A nanobody against a Streptomyces aminoglycoside phosphotransferase

A cysteine on a short helix marked the site this nanobody covered on its target, a Streptomyces aminoglycoside phosphotransferase, or possibly one domain of it. Charged and nonpolar residues surrounded the cysteine, and the site ran on into neighbouring loops.

Target sequence: MALPRPAEEERVALCEWLTANGIDPNTVPLHSELSIVDGVIRFEQYILTDDGHKQVDPEHRDTAWTRNATAPCTVAPPAELNIATT

Starting nanobody: QVQLVESGGGLVQAGGSLRLSCAASGITFSIYYMAWYRQDPGKQRALVARIGTFGTIYYDDSVKGRFTISRDNAKNTVHLQMNSLKPEDTAVYYCNALNFLMGEEYWGQGTQVTVSS

Predicted starting complex, target first:
Amino acid sequence: MALPRPAEEERVALCEWLTANGIDPNTVPLHSELSIVDGVIRFEQYILTDDGHKQVDPEHRDTAWTRNATAPCTVAPPAELNIATT
Amino acid sequence: QVQLVESGGGLVQAGGSLRLSCAASGITFSIYYMAWYRQDPGKQRALVARIGTFGTIYYDDSVKGRFTISRDNAKNTVHLQMNSLKPEDTAVYYCNALNFLMGEEYWGQGTQVTVSS
């Protein structure tokens, strides 16, 4: 079997970086835009049930609810992630 | 290739104990939520226990105080210690790995647990 594709490797690196900053990667949507502003990571975060499932709109079950969230950036992102920093 | 391989199932008398193990390969184990599900005939798989990347644990109410989930990230394993087993615990138990950011969910082939009265 071929080695993992670069996109998979980049997603693993993203998960590891989020974890290093105390952010549970399972709460961050794949499509979310992450940024660092004045040393603070800004991200979109799923609202999870106690058992770790995404809360969905009961009338539109393909729509997961999210909130805007922040965390201190204590570990710099690896360069390959291209996180917008200001 | 991602593989999740369960072991430790079998036949046990009520009141006994079993320890299920799940060995994971082909994933970066530490970033996945790990869980045990069970399946009764004719039903969908039901969550029994989950352990998160930061060690947050969930148990179904029917198993609290009797079952303990744990993980060993160095050995890529997750375990379910099943104590005080009841005939109602009889089911096929599946290991599950989930990471929403990877967009991936994986399942083992299952291990049978049978609790006789």
């Amino acid at each position: 079997m071929a080695l993992p594709r670069p996109a998979e490797e980049e997603r693993v690196a993203l998960c590891e970086w989020l974890t290093a900053n105390g952010i549970d990667p399972n709460t961050v949507p794949l499509h979310s835009e992450l940024s660092i502003v004045d040393g603070v990571i800004r991200f979109e975060q799923y609202i999870l049930t106690d058992d770790g499932h995404k809360q969905v709109d009961p009338e539109h079950r393909d729509t997961a609810w999210t909130r805007n969230a922040t965390a201190p950036c204590t570990v710099a992102p690896p360069a390959e992630l291209n996180i917008a920093t200001t | 290739q991602v593989q999740l391989v369960e072991s430790g199932g079998g036949l046990v008398q009520a009141g006994g104990s079993l320890r299920l193990s799940c060995a994971a390969s082909g994933i970066t184990f530490s970033i996945y939520y790990m869980a045990w599900y069970r399946q009764d005939p004719g039903k969908q798989r039901a969550l029994v226990a989950r352990i998160g990347t930061f060690g947050t644990i969930y148990y179904d109410d029917s198993v609290k105080g009797r079952f303990t989930i744990s993980r060993d990230n160095a050995k890529n394993t997750v375990h379910l210690q099943m104590n005080s087993l009841k005939p109602e615990d009889t089911a096929v138990y599946y290991c599950n790995a989930l990471n929403f950011l990877m967009g991936e969910e994986y399942w083992g082939q299952g291990t049978q647990v049978t609790v006789s009265s």

All structures and binding effects described here were computed, and none was measured. Residues are numbered sequentially along each chain, without an antibody numbering scheme.

In the starting model, the binder's CDR1 and CDR3 met the helix around target Cys15. Binder Tyr33 and CDR2 lay against target Asp24, and CDR2 also reached the loop around target Asp51. Each design made one substitution in the incumbent, the best design up to that point, and was compared with it.

1. The first design put valine in place of Phe29, a CDR1 residue with no steady target contact. The valine variant was predicted to be a far weaker binder than the incumbent and was dropped. Valine made no steady contact either, so the interface did not explain the loss. A phenylalanine here often packs into the nanobody's own core, and shrinking it may have unsettled CDR1.

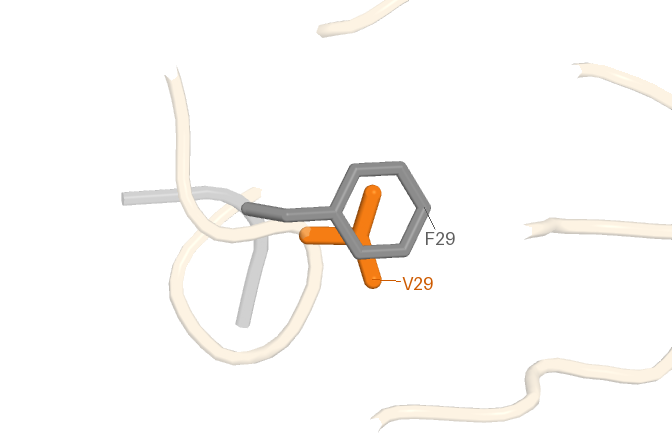
Valine in place of binder Phe29, with the old side chain gray and the new one orange; target residues, blue in these close-ups, are too distant to be drawn here. In every panel, a dashed line is a polar contact in that particular model; the description keeps to bonds found in a majority of the models.

2. Valine went in place of Leu101 in CDR3, which had rested on target Leu14, Cys15, Pro25 and Leu30. With valine, the binder was predicted to hold the target less firmly, and leucine stayed. Valine touched target Arg11, Cys15 and Pro25 but neither leucine, and binder Met102 came off Cys15. The shorter side chain probably could not fill this nonpolar hollow.

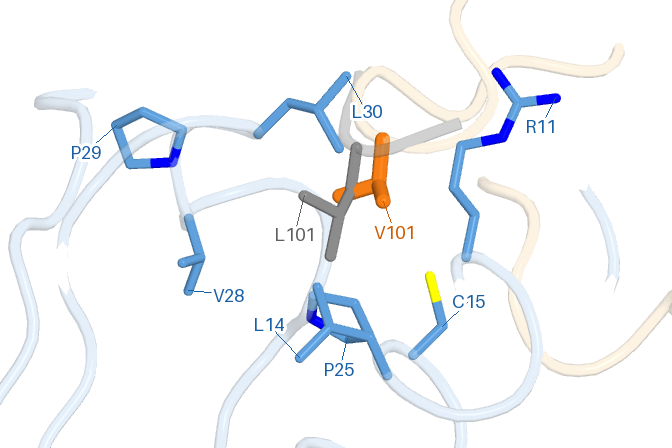
Valine in place of binder Leu101, with target Arg11, Leu14, Cys15, Pro25 and Leu30.

3. Next came asparagine in place of Tyr58, a CDR2 residue lying against target Asp50 and Asp51. The modelled interface was plausibly less stable afterwards, so the incumbent stood. Asparagine reached only Asp51, and binder Tyr33 lost its contact with target Leu48. The broad ring had likely covered this loop better than a small amide could.

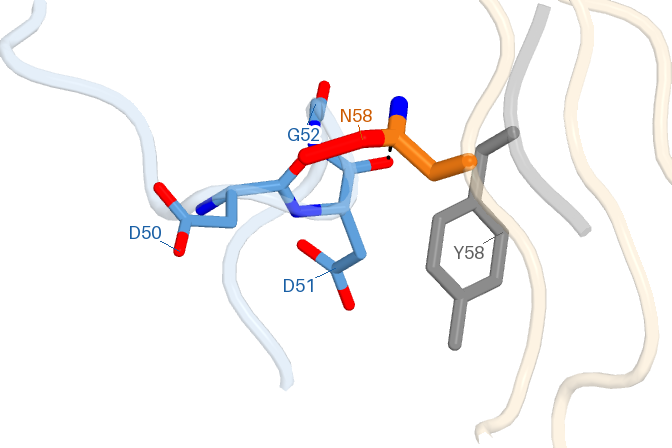
Asparagine in place of binder Tyr58, beside target Asp50, Asp51 and Gly52.

4. Histidine was tried in place of Leu101, the CDR3 contact for target Leu14, Cys15, Pro25 and Leu30. This variant was computed to be a weaker binder than the incumbent and was set aside. Histidine touched Cys15, Val28 and Leu30 and hydrogen-bonded to the Val28 backbone, but left Leu14 and Pro25. The bond apparently did not repay the lost packing and the cost of burying a polar ring.

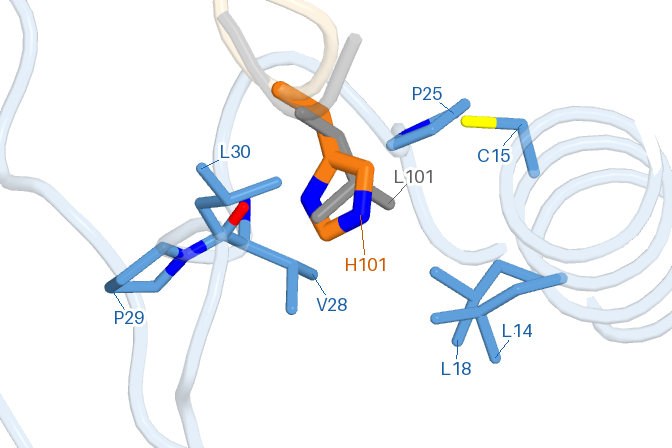
Histidine in place of binder Leu101, among target Leu14, Cys15, Pro25, Val28 and Leu30.

5. This design had tyrosine in place of Phe100 in CDR3, whose ring lay on target Asn26 and Lys54 and whose backbone hydrogen-bonded to Asn26. With tyrosine, the binder was expected to hold the target about as firmly, and phenylalanine was retained. Tyrosine kept those contacts, touched target His53 and bonded to the Lys54 backbone, while binder Arg50 gained a bond to His53. The new bonds may merely have replaced bonds to water.

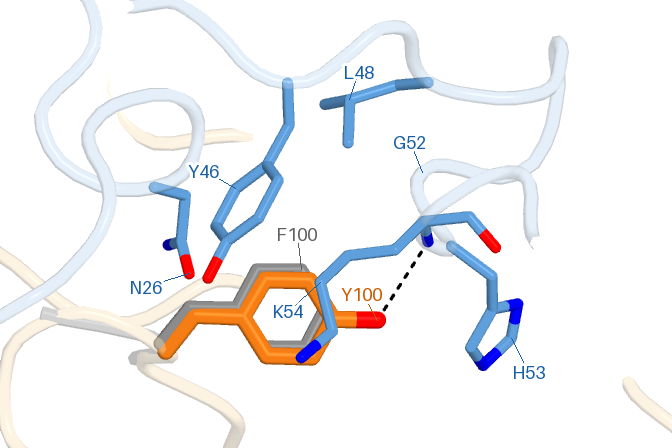
Tyrosine in place of binder Phe100, near target Asn26, His53 and Lys54.

6. Phenylalanine was introduced in place of Met102, the CDR3 residue resting on target Arg11, Val12 and Cys15. The predicted interface was far less stable, and the substitution was discarded. No reliable bound arrangement emerged, leaving no new contacts to read. A wide, rigid ring may have been too bulky for a space against the helix that methionine could fit.

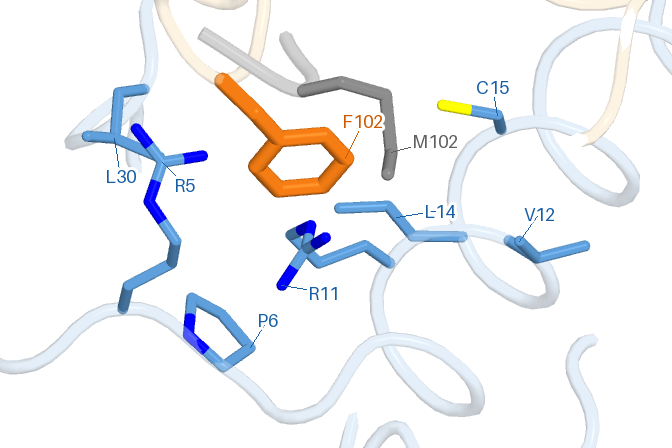
Phenylalanine in place of binder Met102, with target Arg11, Val12 and Cys15.

7. Valine went in place of Thr53 in CDR2, which had hydrogen-bonded to target Asp24. The valine variant was predicted to be a stronger binder and became the incumbent. Valine gave up the bond and settled against target Pro25. The two side chains are similar in shape, so the gain suggested that this spot preferred a methyl to a hydroxyl, perhaps because binder Tyr33 already offered Asp24 a partner.

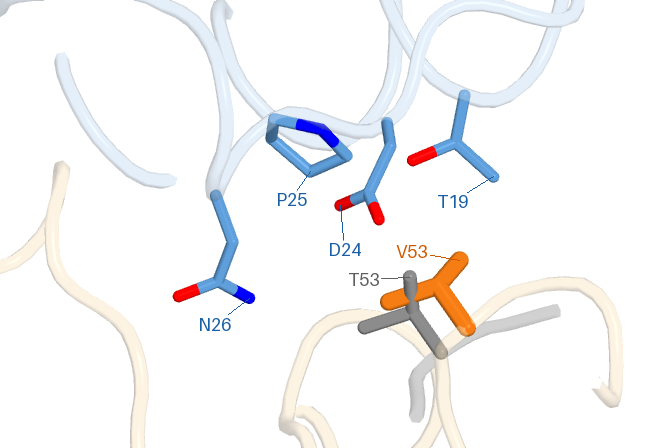
Valine in place of binder Thr53, beside target Asp24, Pro25 and Asn26.

8. Alanine in place of Phe100 removed the CDR3 ring that lay on target Asn26 and Lys54. With alanine, the modelled binder held the target less firmly, and the ring stayed. The backbone bond and some contact with Asn26 survived, but contact with Lys54 did not. Binder Tyr33 also left target Leu48, and binder Leu101 left target Val28. The ring probably both covered target surface and steadied its neighbours.

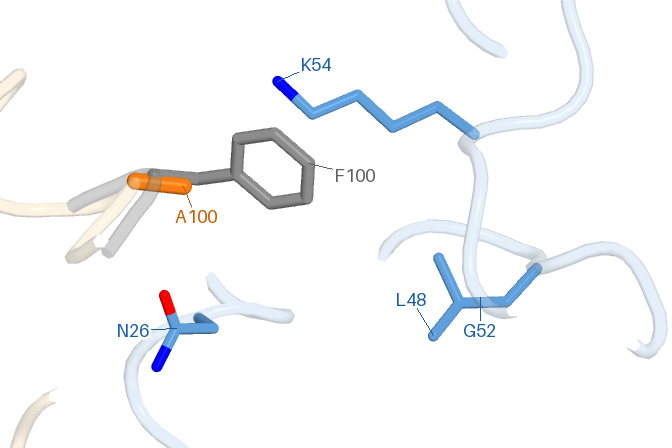
Alanine in place of binder Phe100, with target Asn26, Leu48 and Lys54.

9. Leucine was tried in place of Met102, which touched target Arg11, Val12 and Cys15 and now also made a backbone hydrogen bond to Arg11. The computed interface was plausibly as stable as before, and methionine remained. Leucine covered the same residues without that bond, while binder Ile31 gained a backbone bond to target Asn26. An aliphatic side chain of similar size seemed to be enough.

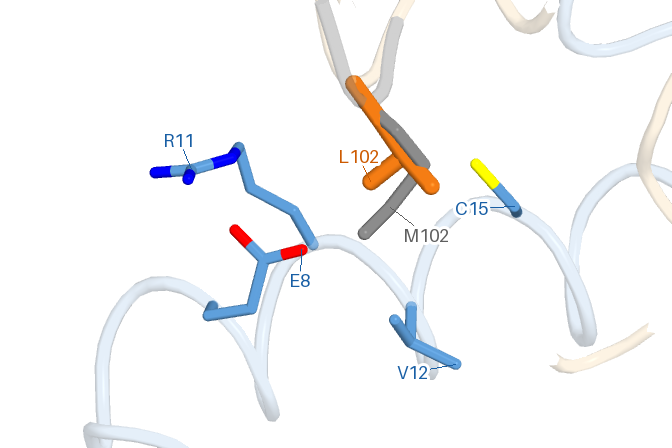
Leucine in place of binder Met102, against target Arg11, Val12 and Cys15.

10. This design carried tyrosine in place of Leu101, then in contact with target Leu14, Cys15, Pro25, Val28 and Leu30. The variant was predicted to bind about as well as the incumbent and was not adopted. Tyrosine left Pro25, added Arg11 and Pro29, and hydrogen-bonded to the Leu30 backbone. Binder Ile31 gained contact with target Glu16 and a backbone bond to Asn26. These additions may only have offset a less natural fit in the hollow.

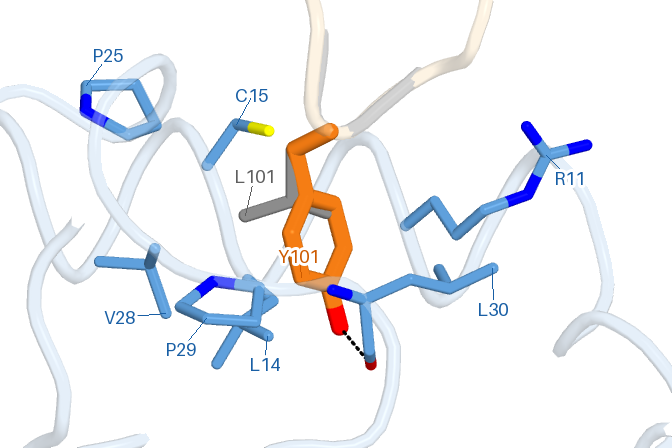
Tyrosine in place of binder Leu101, with target Arg11, Leu14, Cys15, Pro29 and Leu30.

11. Leucine went in place of Asn99, a CDR3 residue that only grazed target Cys15 and Asn26. With leucine, the binder was predicted to hold the target far less firmly, so asparagine stayed. The modelling found no dependable placement for this variant. Asparagine's faint contacts did not account for so large a loss, but it may have shaped the loop that presented binder residues 100 to 102.

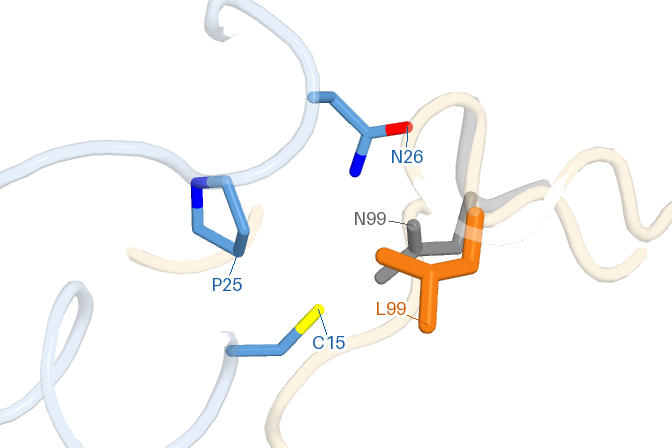
Leucine in place of binder Asn99, near target Cys15, Pro25 and Asn26.

12. Next was methionine in place of Phe54, the CDR2 ring spanning target Thr19, Gly22, Ile23 and Asp24. The modelled interface was plausibly less stable, and the incumbent was unchanged. Methionine lost Thr19, although binder Thr28 gained contact with target Val12 and binder Leu98 a backbone bond to Asn26. A flat ring probably suited the shallow surface over Gly22 better than a flexible chain.

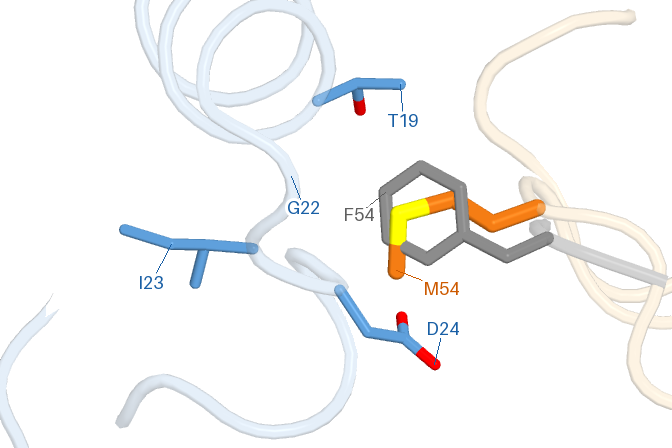
Methionine in place of binder Phe54, over target Thr19, Gly22, Ile23 and Asp24.

13. Serine was put in place of Thr28 in CDR1, which lightly brushed target Val12 and Glu16. The serine variant was essentially no different in predicted binding and was not carried forward. Serine hydrogen-bonded to Glu16, which binder Ile31 now touched too, but binder Leu101 left target Val28 and binder Met102 lost its bond to Arg11. A bond at this exposed edge was probably worth little, or was cancelled by those losses.

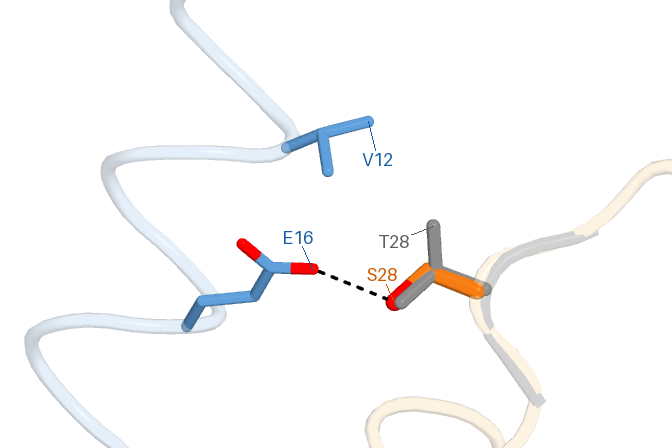
Serine in place of binder Thr28, beside target Val12 and Glu16.

14. Asparagine went in place of Ile31, the CDR1 residue seated on target Cys15. With asparagine, the binder was computed to hold the target far less firmly, and isoleucine was kept. The complex could not be modelled with confidence. Cysteine is a fairly hydrophobic residue, and an amide pressed against it would likely have shed water without finding a good partner.

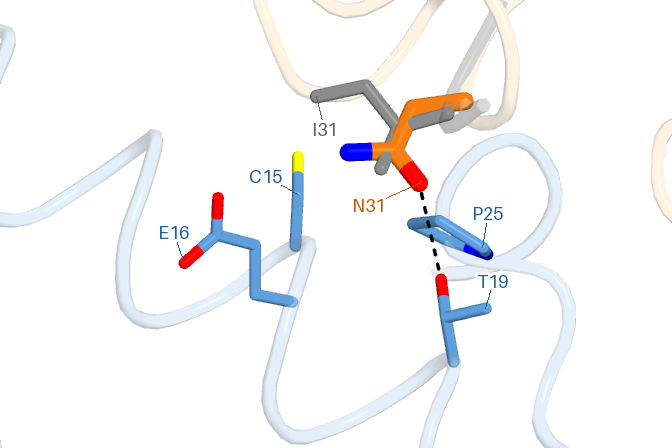
Asparagine in place of binder Ile31, with target Cys15, Glu16, Thr19 and Pro25.

15. This design had glutamate in place of Gly103, a CDR3 residue that scarcely reached target Arg11. The predicted interface was plausibly more stable, and the design became the incumbent, with Val53 retained. Glutamate formed a salt bridge with Arg11 and lay against target Leu30, while binder Leu101 left Val28. The likely benefit was a negative charge beside an arginine, where glycine had offered no side chain.

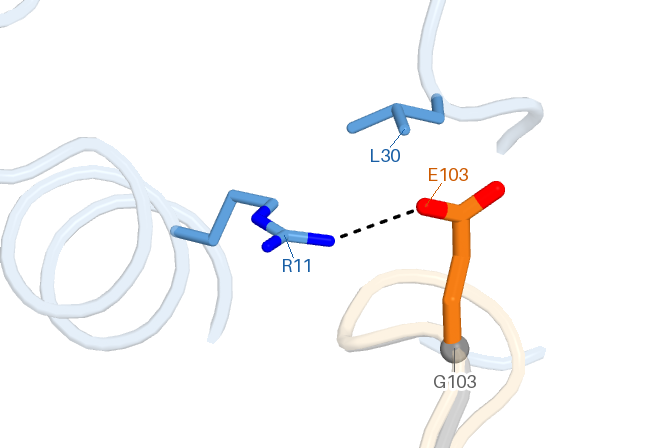
Glutamate in place of binder Gly103, with target Arg11 and Leu30.

16. Leucine in place of Met102 was tried again, now beside Glu103, with methionine still on target Arg11, Val12 and Cys15. The variant was again predicted to bind much like the incumbent, and methionine stayed. This time leucine kept the backbone bond to Arg11 as well as the packing, and binder Ile31 touched target Glu16. The repeat supported the view that either aliphatic side chain fitted here.

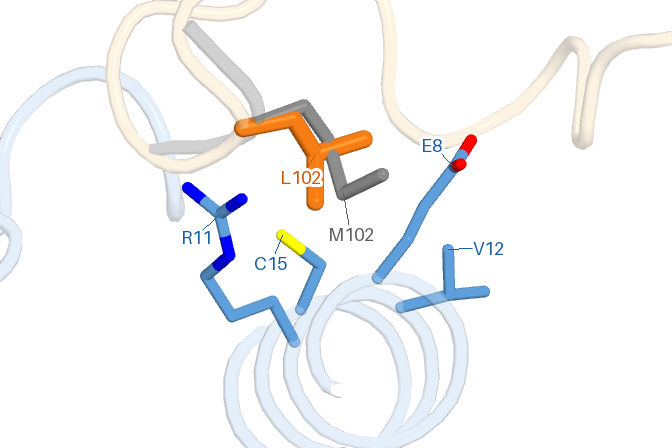
Leucine in place of binder Met102, beside target Glu8, Arg11, Val12 and Cys15.

17. Phenylalanine went in place of Leu101, which sat on target Leu14, Cys15, Pro25 and Leu30. With phenylalanine, the binder was expected to hold the target less firmly, and leucine remained. The ring added Arg11, Val28 and Pro29 but left Pro25, while binder Val53 also lost Pro25 and binder Thr28 lost target Glu16. Its bulk may have displaced the other loops. Tyrosine had perhaps compensated through its bond to Leu30, though it was tested in an earlier incumbent.

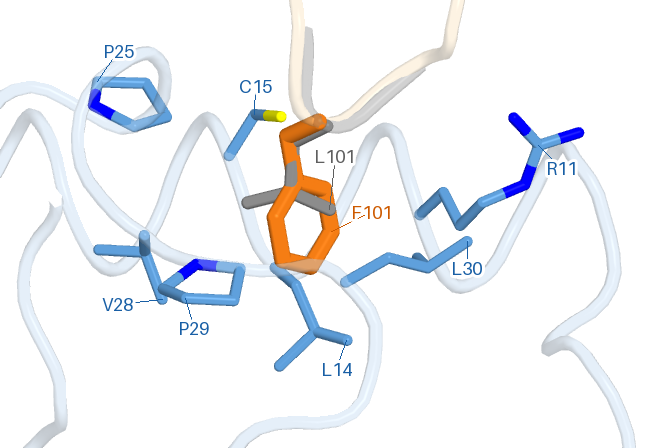
Phenylalanine in place of binder Leu101, among target Arg11, Leu14, Cys15, Pro25, Val28 and Leu30.

18. Leucine was introduced in place of Gly52, a CDR2 residue with no steady target contact. The computed interface was plausibly more stable, and this design became the incumbent. Leucine made no steady contact itself. Elsewhere, binder Arg50 gained a hydrogen bond to target His53, binder Glu103 gained a salt bridge with target Arg5, and binder Val53 left Pro25. The effect was presumably indirect, perhaps through a stiffer or better supported CDR2, but the contacts did not settle the cause.

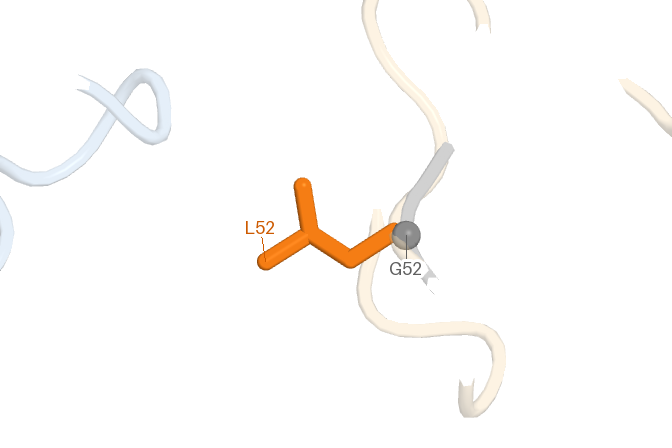
Leucine in place of binder Gly52, with no target residue near enough to be drawn.

19. Isoleucine went in place of Phe54, whose ring still covered target Thr19, Gly22, Ile23 and Asp24. The isoleucine variant was predicted to be a far weaker binder than the incumbent and was dropped. Like methionine, isoleucine lost Thr19. Binder Thr28 and Ile31 gained target Val12 and binder Val53 regained Pro25, but binder Met102 left Cys15. A short, branched side chain was probably an even poorer stand-in for the flat ring.

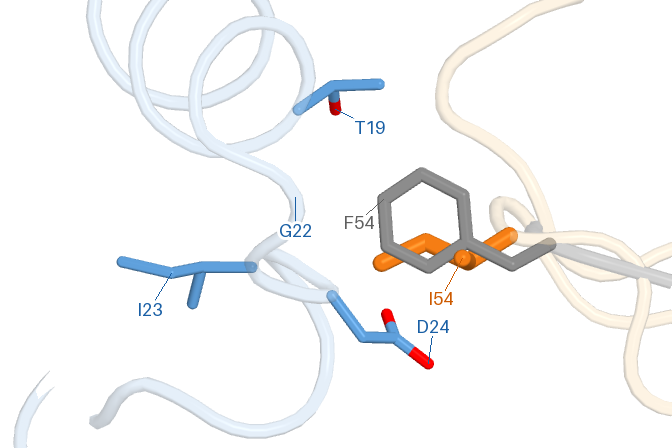
Isoleucine in place of binder Phe54, over target Thr19, Gly22, Ile23 and Asp24.

The best design overall was design 18, which carried leucine in place of Gly52, valine in place of Thr53 and glutamate in place of Gly103. It was predicted to bind far better than the starting nanobody, and its interface was modelled with confidence. In that model, binder Val53 lay against target Asp24, and binder Glu103 paired with target Arg5.

Final nanobody: QVQLVESGGGLVQAGGSLRLSCAASGITFSIYYMAWYRQDPGKQRALVARILVFGTIYYDDSVKGRFTISRDNAKNTVHLQMNSLKPEDTAVYYCNALNFLMEEEYWGQGTQVTVSS

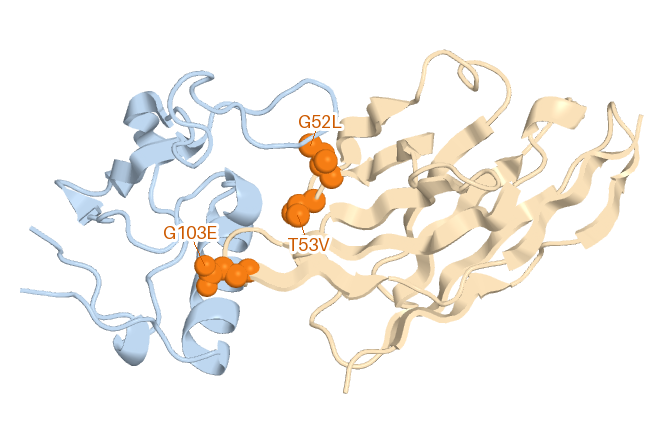
The whole final complex, with the target pale blue, the binder pale orange and the side chains that differ from the start as orange spheres.

Around target Cys15, the predictions favored aliphatic side chains of moderate size: isoleucine at binder position 31, leucine at 101, and methionine or leucine at 102. Tyrosine was tolerated at 101 without gain. Over the target's loops they favored aromatic rings: phenylalanine at 54 across Thr19 to Asp24, phenylalanine or tyrosine at 100 against Asn26 and Lys54, and tyrosine at 58 beside Asp51. They also favored valine over threonine at 53, an acidic side chain at 103 near target Arg5 and Arg11, and leucine over glycine at 52. Binder Tyr33 and Arg50 supplied hydrogen bonds to target Asp24 and the Asp51 loop, but were never varied.

The predictions argued against a polar amide at binder position 31, phenylalanine at 102, valine, histidine or phenylalanine at 101, and giving up the rings at 54, 58 or 100. They also favored leaving binder Phe29 and Asn99 alone, although neither had much contact with the target. New hydrogen bonds from side chains at 28, 100 and 101 brought no predicted gain, so a close nonpolar fit and a well-placed charge were the better guides to this site.